How do you grip a helical surface where a small greasy patch is hemmed in by charges? Valine, leucines and alanines offer something to pack against, but the lysines, arginines and acids around them are costly to bury without partners. That is the problem posed by this four helix bundle protein from an Acidobacteriota bacterium. Every structure and binding effect here is inferred by computation, not observed.

Here is the target: MTPRELKTRTEEFSKAIVAFCAPLLEGVRTRDIARQLLRSGTAVDANYGSAQRGRSHDEFTARLGVVFDESSEAKGWLDLMQRAALIPETDALQSLQRESDELTRIFAVAYRTARAKQATKRAEKGKRRDSSIKQ

And here is our starting minibinder, 86 residues long: MSRSLSSRASRERMRRVVRRRARRLRRRYGPNNPAVNLFERIILALVDAGPGDDDHPNSDGDFDADEILALMDIFERYIEDRARRQ

The two are predicted to dock like this:
């Protein structure tokens, strides 16, 4: 999957989260959890967009860590909505649970890969400076 | 860290931003567009639910100014998509 395809997935996820949460934000029993889901779910795309615009690999890696955390948090809120029976089990709820789980898995791998590359770049920069001058 | 909406002045400035965007969207998509009405109602409620109204600071669900701006952008894309579907 290309970075462009992944960006499209996070954009579609954000729109689906907005559509899903909007009516729940008006319900007394659902508004608090819906607010948290809305924040975490939309943060996935916002932070992935920022990661793509980052000017260094260190910034990219840090942003991917946030994307992973936010997608995992969004999954947690969706799972809680189901477990606590706060809303009916609908195709929309199940679809968002599947997509949040898939995005979490994708960003877990992306973050680990970026971390490994970050470590390699730091080791290479450390080695370039070992030139001795006698005397 | 992030721009907080903890002060009355900062919330009032954000409310003006939200209303201005809602007016622009109504000009484009119609004065009684249900999606634009939902946009304005929800976003203003999130701005107003900030820390200053319950006398206790910060819940985990509170949105700062940057988060409100990003959410408005996403909501506008949602409204645009609905308009394309007629």
């Amino acid at each position: 999957m290309t970075p462009r395809e992944l960006k499209t997935r996070t954009e579609e996820f954000s729109k689906a989260i907005v559509a899903f949460c909007a009516p729940l934000l008006e319900g007394v029993r659902t508004r608090d959890i819906a607010r948290q889901l809305l924040r975490s779910g939309t943060a996935v795309d916002a932070n992935y967009g920022s990661a793509q615009r980052g000017r260094s690999h260190d910034e990219f890696t840090a942003r991917l860590g946030v994307v992973f955390d936010e997608s995992s948090e969004a999954k947690g809120w969706l799972d809680l909505m189901q477990r606590a029976a706060l809303i009916p089990e609908t195709d929309a709820l199940q679809s968002l649970q599947r997509e949040s789980d898939e995005l979490t898995r994708i960003f877990a791998v992306a973050y680990r890969t970026a971390r490994a590359k970050q470590a390699t770049k730091r080791a290479e920069k450390g080695k370039r400076r070992d030139s001795s001058i006698k005397q | 860290m992030s721009r907080s909406l903890s002060s009355r002045a900062s919330r009032e400035r954000m409310r003006r931003v939200v209303r201005r965007r809602a007016r622009r969207l109504r000009r484009r998509y119609g004065p009684n567009n249900p999606a634009v009405n939902l946009f304005e109602r929800i976003i203003l409620a999130l701005v107003d639910a900030g820390p200053g109204d319950d006398d206790h600071p910060n819940s985990d669900g509170d949105f700062d100014a940057d988060e409100i701006l990003a959410l408005m952008d996403i909501f506008e894309r949602y409204i645009e998509d609905r308009a394309r579907r007629q």

The binder touches the target through its second and third helices and a loop. Every edit is to the binder, and each step builds on the current lead and is compared with it.

We begin with leucine in place of Arg41, and the predicted binding call is a loss. This second-helix arginine forms a salt bridge with the target's Glu26. Leucine has no charge to offer, which may be why the variant finds no reliable placement. The start remains our lead.

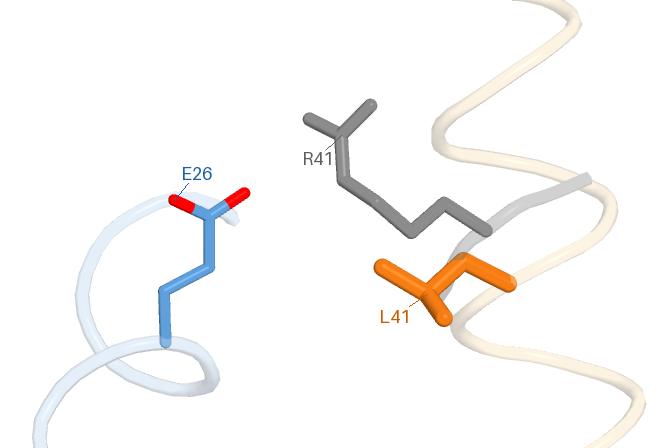
Leucine in place of Arg41 near the target's Glu26, with the old side chain gray, the new one orange and target residues blue. Only one of the repeated predictions is pictured each time, with dashes for its possible hydrogen bonds; the description keeps to bonds found in a majority of the models.

Given alanine in place of Leu46 and glutamate in place of Asp81, predicted binding drops. Leu46, in the second helix, rests against the target's Arg35, and Asp81, in the third, pairs with its Lys15. Alanine shortens a packing group while glutamate lengthens an acid. The docking becomes uncertain, and either could be responsible.

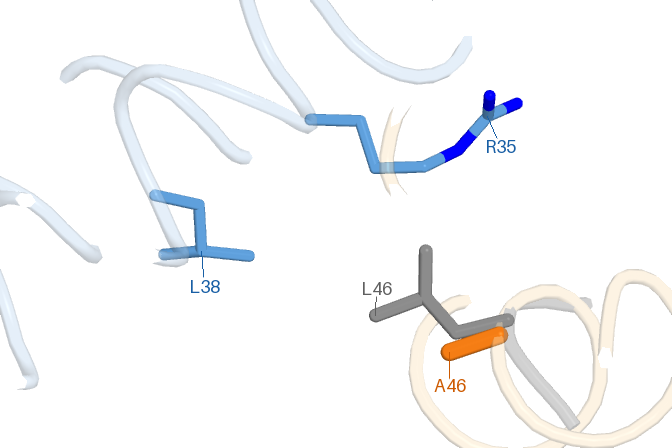
Alanine in place of Leu46, overlaid on the earlier pose, with the target's Arg35 and Leu38.

Checked in silico, glycine in place of Arg41 with isoleucine in place of Leu46 looks like a downgrade. No dependable complex emerges. The bridge to the target's Glu26 is again impossible, but glycine can also loosen a helix, and isoleucine reshapes the group facing its Arg35.

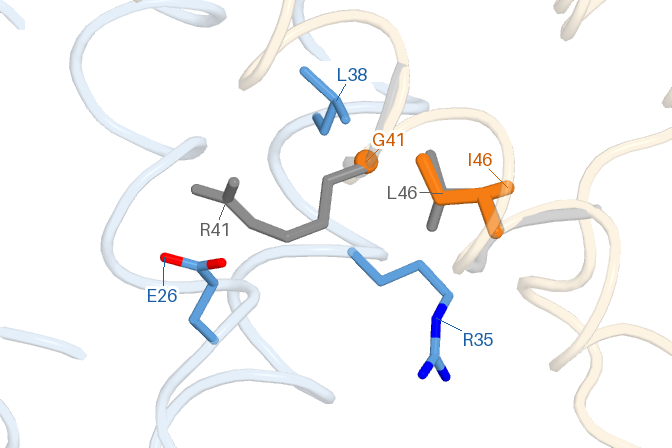
Glycine in place of Arg41 and isoleucine in place of Leu46, overlaid on the earlier pose, with the target's Glu26, Arg35 and Leu38.

For leucine in place of Ala49, the computed call is a loss. This loop alanine only grazes the target's Arg35. Extra bulk may crowd that spot, though the variant's placement is too uncertain to tell.

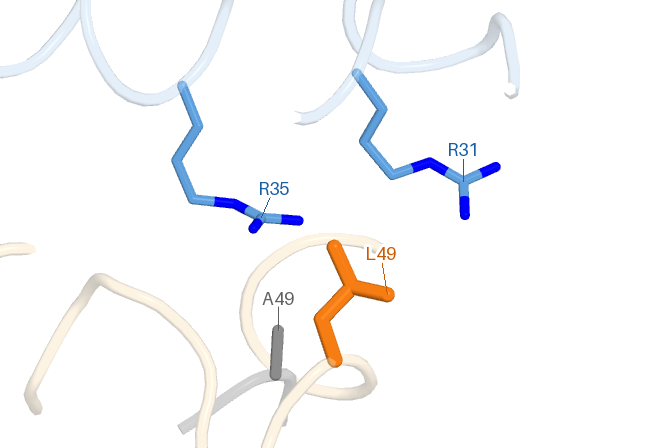
Leucine in place of Ala49, with the target's Arg31 and Arg35.

With tyrosine in place of Glu67, modelled binding falls. This third-helix glutamate both lies against the target's Arg39 and pairs with its charge. A neutral ring cannot make that salt bridge, a plausible reason why no convincing complex forms.

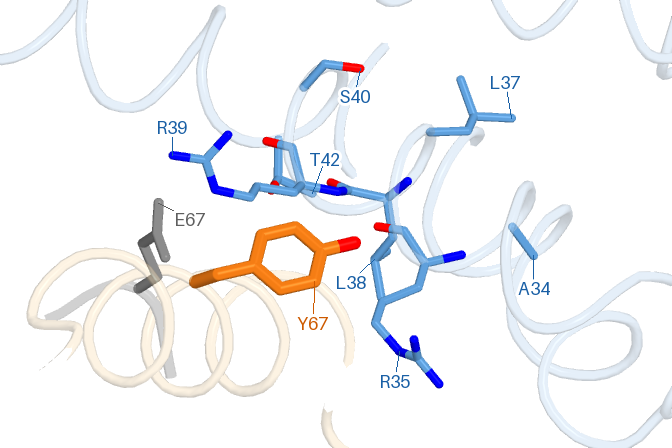
Tyrosine in place of Glu67, overlaid on the earlier pose, with target residues including Arg35, Leu38 and Arg39.

Threonine in place of Leu46 with leucine in place of Ile74 computes as a downgrade. Threonine puts a smaller, polar group by the target's Arg35. Leucine moves the branch point of a third-helix side chain nestled among its Ser14, Lys15, Val18 and Thr42. The docking is unresolved, and we cannot separate the two effects.

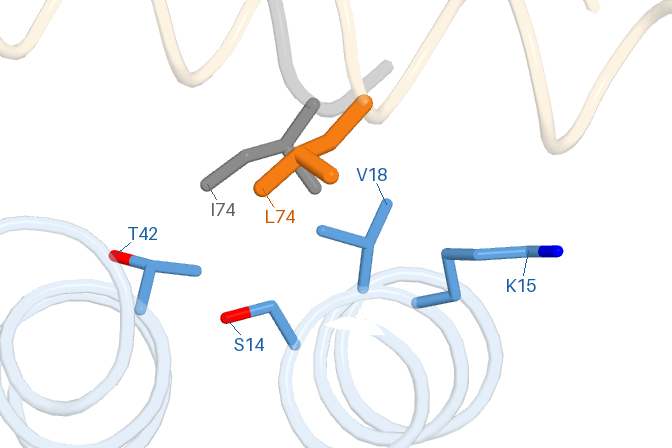
Leucine in place of Ile74, with the target's Ser14, Lys15, Val18 and Thr42.

For leucine in place of Tyr78, the predicted call is a large gain. On the third helix, tyrosine meets only the target's Ala19, whereas leucine reaches its Lys15, Val18 and Ala19. The binder's Ile42 also picks up the target's Ala22. A compact aliphatic group seems to fit this shallow patch better than a ring with a hydroxyl. This becomes the current lead.

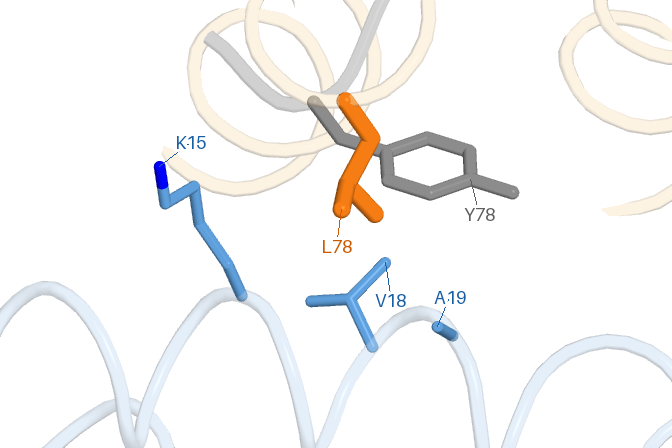
Leucine in place of Tyr78, with the target's Lys15, Val18 and Ala19.

Given glutamine in place of Ala49 and arginine in place of Glu67, expected binding drops sharply. Glutamine adds bulk near the target's Arg35, and arginine puts a like charge where there was a bridge to its Arg39. Repulsion is plausible, but we have two edits and no trustworthy structure.

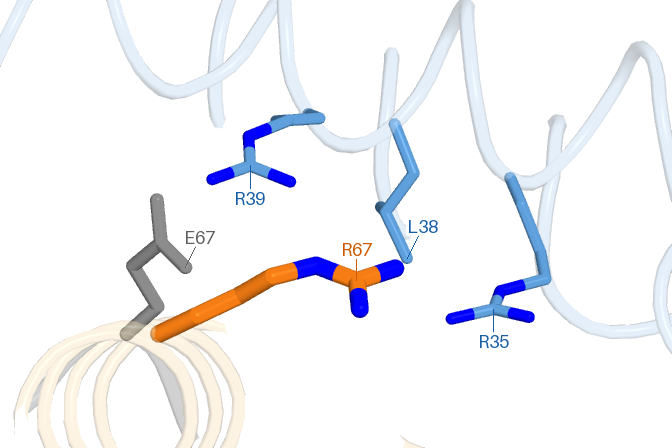
Arginine in place of Glu67, overlaid on the earlier pose, with the target's Arg35, Leu38 and Arg39.

In silico, arginine in place of Glu12 with alanine in place of Ile74 looks like an upgrade. The binder's position 12, in the first helix, has no lasting target contact either way. Alanine keeps the target's Ser14 but gives up its Lys15, Val18 and Thr42. The binder's Glu67 and Arg77 gain packing, while its Leu38, Ile42 and Leu78 lose some. Perhaps the helix settles differently over a small residue, though neither edit is isolated. Both go into the current lead.

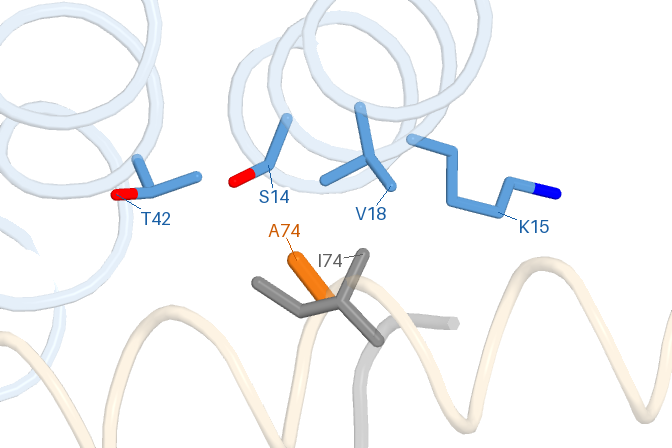
Alanine in place of Ile74, with the target's Ser14, Lys15, Val18 and Thr42.

For leucine in place of Asp62, the modelled call is a heavy loss. This loop aspartate just brushes the target's Arg39, yet without it no reliable placement is found. So light a contact explains little; the acid may shape the loop or complement the nearby arginines.

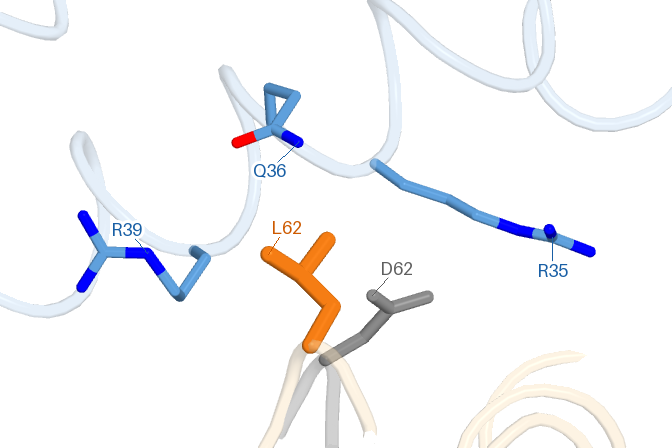
Leucine in place of Asp62, with the target's Arg35, Gln36 and Arg39.

With glutamate in place of Gly50, predicted binding stays about level. Neither residue holds a contact with the target from this loop position, so the new charge presumably faces solvent. We keep the current lead.

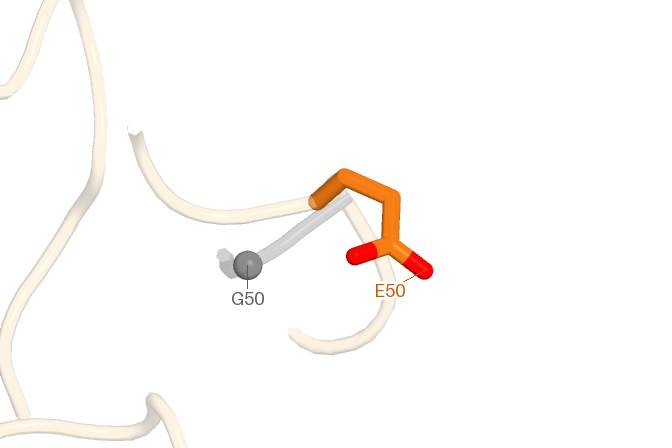
Glutamate in place of Gly50, with the old binder overlaid on the new pose and no target residue close enough to draw.

Threonine in place of Glu67 with tryptophan in place of Arg77 computes as a major downgrade. Threonine trades the bridge to the target's Arg39 for contact with its Ala43. On the third helix, tryptophan still touches the target's Lys15 but loses arginine's bridges to its Glu11 and Asp45. The binder shifts, and its Asp81 parts from that Lys15. New contacts, including a hydrogen bond from the binder's Asp66 to the target's Ser50, apparently do not compensate.

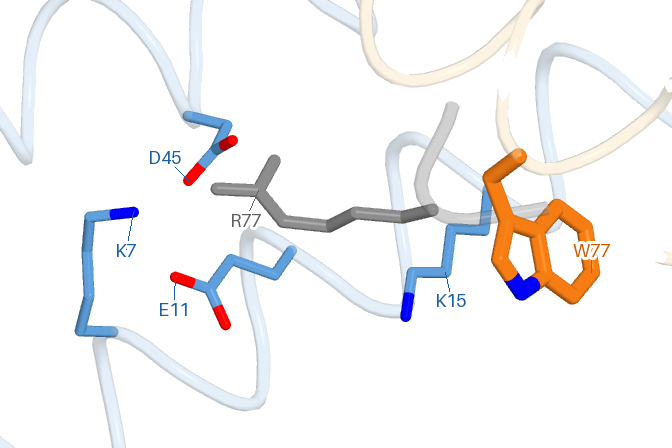
Tryptophan in place of Arg77, with the target's Lys7, Glu11, Lys15 and Asp45.

For aspartate in place of Arg41 with isoleucine in place of Phe75, the predicted call is a large loss. Aspartate sets acid against acid at the target's Glu26, and isoleucine removes a third-helix ring that covers its Val18. Either could account for the uncertain docking.

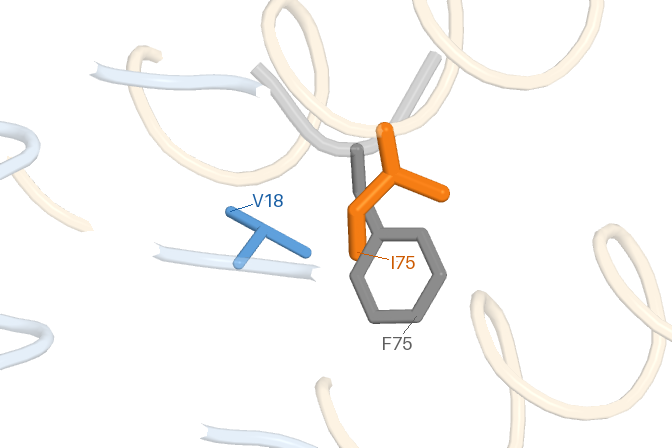
Isoleucine in place of Phe75, with the target's Val18.

Given threonine in place of Ala74, computed binding falls steeply. Threonine adds the target's Lys15 and Val18 to the Ser14 contact, but the binder's Phe63 loses the target's Arg35, and its Arg77 stops packing against the target's Glu11. More local contact need not mean a better fit. A branched, polar group here may nudge the helix out of position.

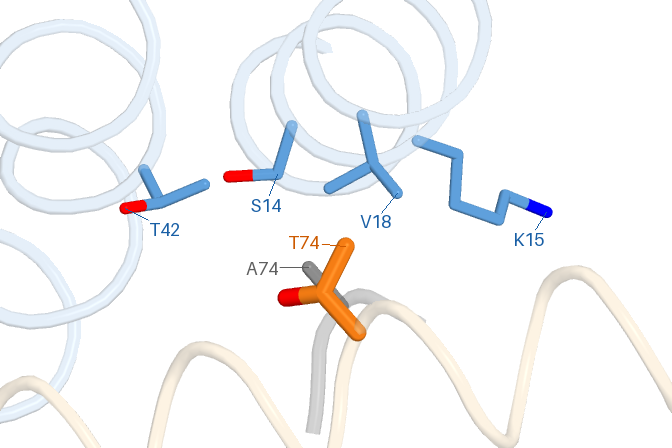
Threonine in place of Ala74, with the target's Ser14, Lys15, Val18 and Thr42.

Checked in silico, glycine in place of Arg77 looks like a wash. The bridges to the target's Glu11 and Asp45 go, but so does a like-charge approach to its Lys7. Glycine hardly reaches the target's Lys15, which the binder's Leu78 now contacts again. These effects may cancel, and the current lead stands.

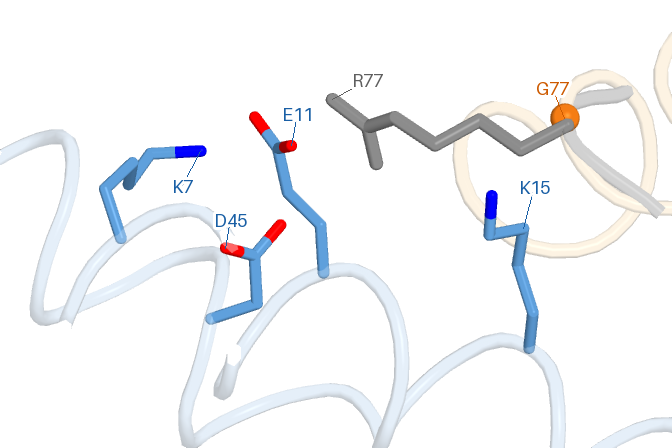
Glycine in place of Arg77, with the target's Lys7, Glu11, Lys15 and Asp45.

For leucine in place of Phe63, the computed call is a large loss. From the loop, the ring spreads across the target's Arg35, Leu38 and Arg39. Flat aromatic faces suit arginine side chains, and leucine probably cannot cover the same ground. The variant has no dependable docking.

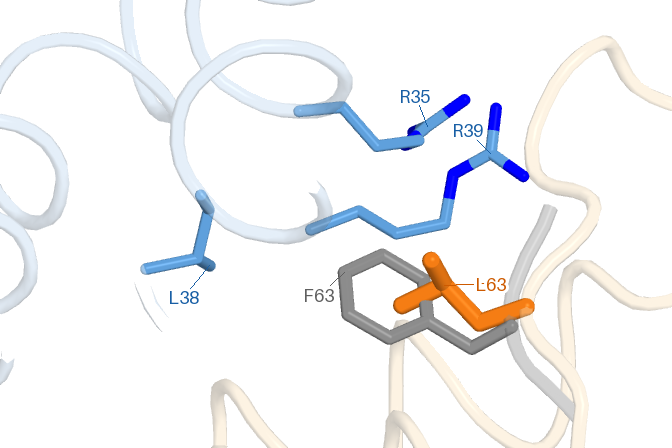
Leucine in place of Phe63, overlaid on the earlier pose, with the target's Arg35, Leu38 and Arg39.

With aspartate in place of Asn32 and valine in place of Leu71, predicted binding rises. The binder's loop position 32 stays without a regular target contact. On the third helix, valine keeps the target's Leu38 and adds its Thr42, which the binder's Ala70 now also meets, although its Phe63 lets go of that Leu38. A shorter side chain may let the helix sit closer, but the credit belongs to the pair. Both join the current lead.

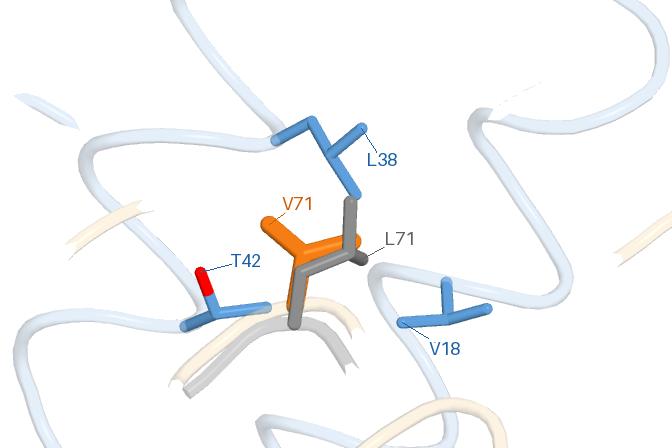
Valine in place of Leu71, with the target's Val18, Leu38 and Thr42.

In the model, alanine in place of Leu38 with glycine in place of Arg77 looks like a wash. The binder's second-helix Leu38 only skims the target's Ala22, and alanine makes no steady contact. Glycine gives up the bridge to the target's Asp45 and the approach to its Lys7. The binder's Leu78 regains the target's Lys15, while its Ile42 loses the target's Leu25. Both edited side chains seem peripheral, and neither edit is kept.

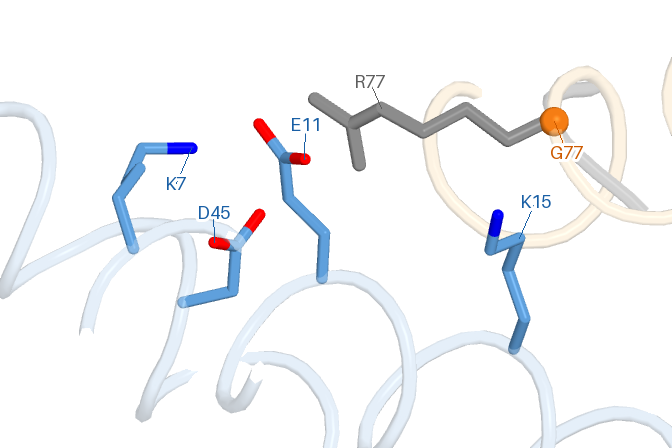
Glycine in place of Arg77, with the target's Lys7, Glu11, Lys15 and Asp45.

Our best design therefore carries Arg12, Asp32, Val71, Ala74 and Leu78. It is predicted to bind far better than the start, with a confidently modelled interface.

Its sequence is: MSRSLSSRASRRRMRRVVRRRARRLRRRYGPDNPAVNLFERIILALVDAGPGDDDHPNSDGDFDADEILAVMDAFERLIEDRARRQ

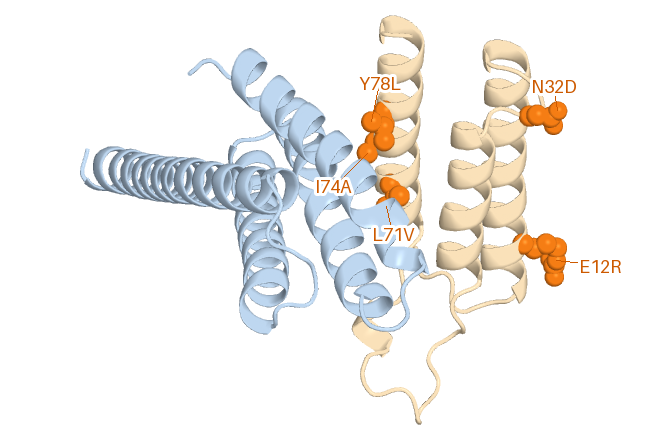
The final complex, with the target pale blue, the binder pale orange and side chains that differ from the start as orange spheres.

So what does this target want? The predictions favor compact, nonpolar side chains along the binder's third helix. Leu78 over the target's Val18 and Ala19 is the clearest gain, and Ala74 by its Ser14 and Val71 by its Leu38 and Thr42 each arrive with another edit. The binder's Ile42, Leu46 and Phe75 complete that packing, though none is tested alone.

Around this core, the predictions favor the binder's aromatic Phe63 across the target's Arg35 and Arg39, its acidic Asp62 and Glu67 near that Arg39, and its basic Arg41 opposite the target's Glu26. The binder's Asp81 pairs with the target's Lys15 but is never changed alone, while Arg77 looks dispensable despite its salt bridge. What the predictions discourage is stripping the charge from binder positions 41, 62 or 67, losing the ring at 63, adding bulk at 49, or putting threonine at 74.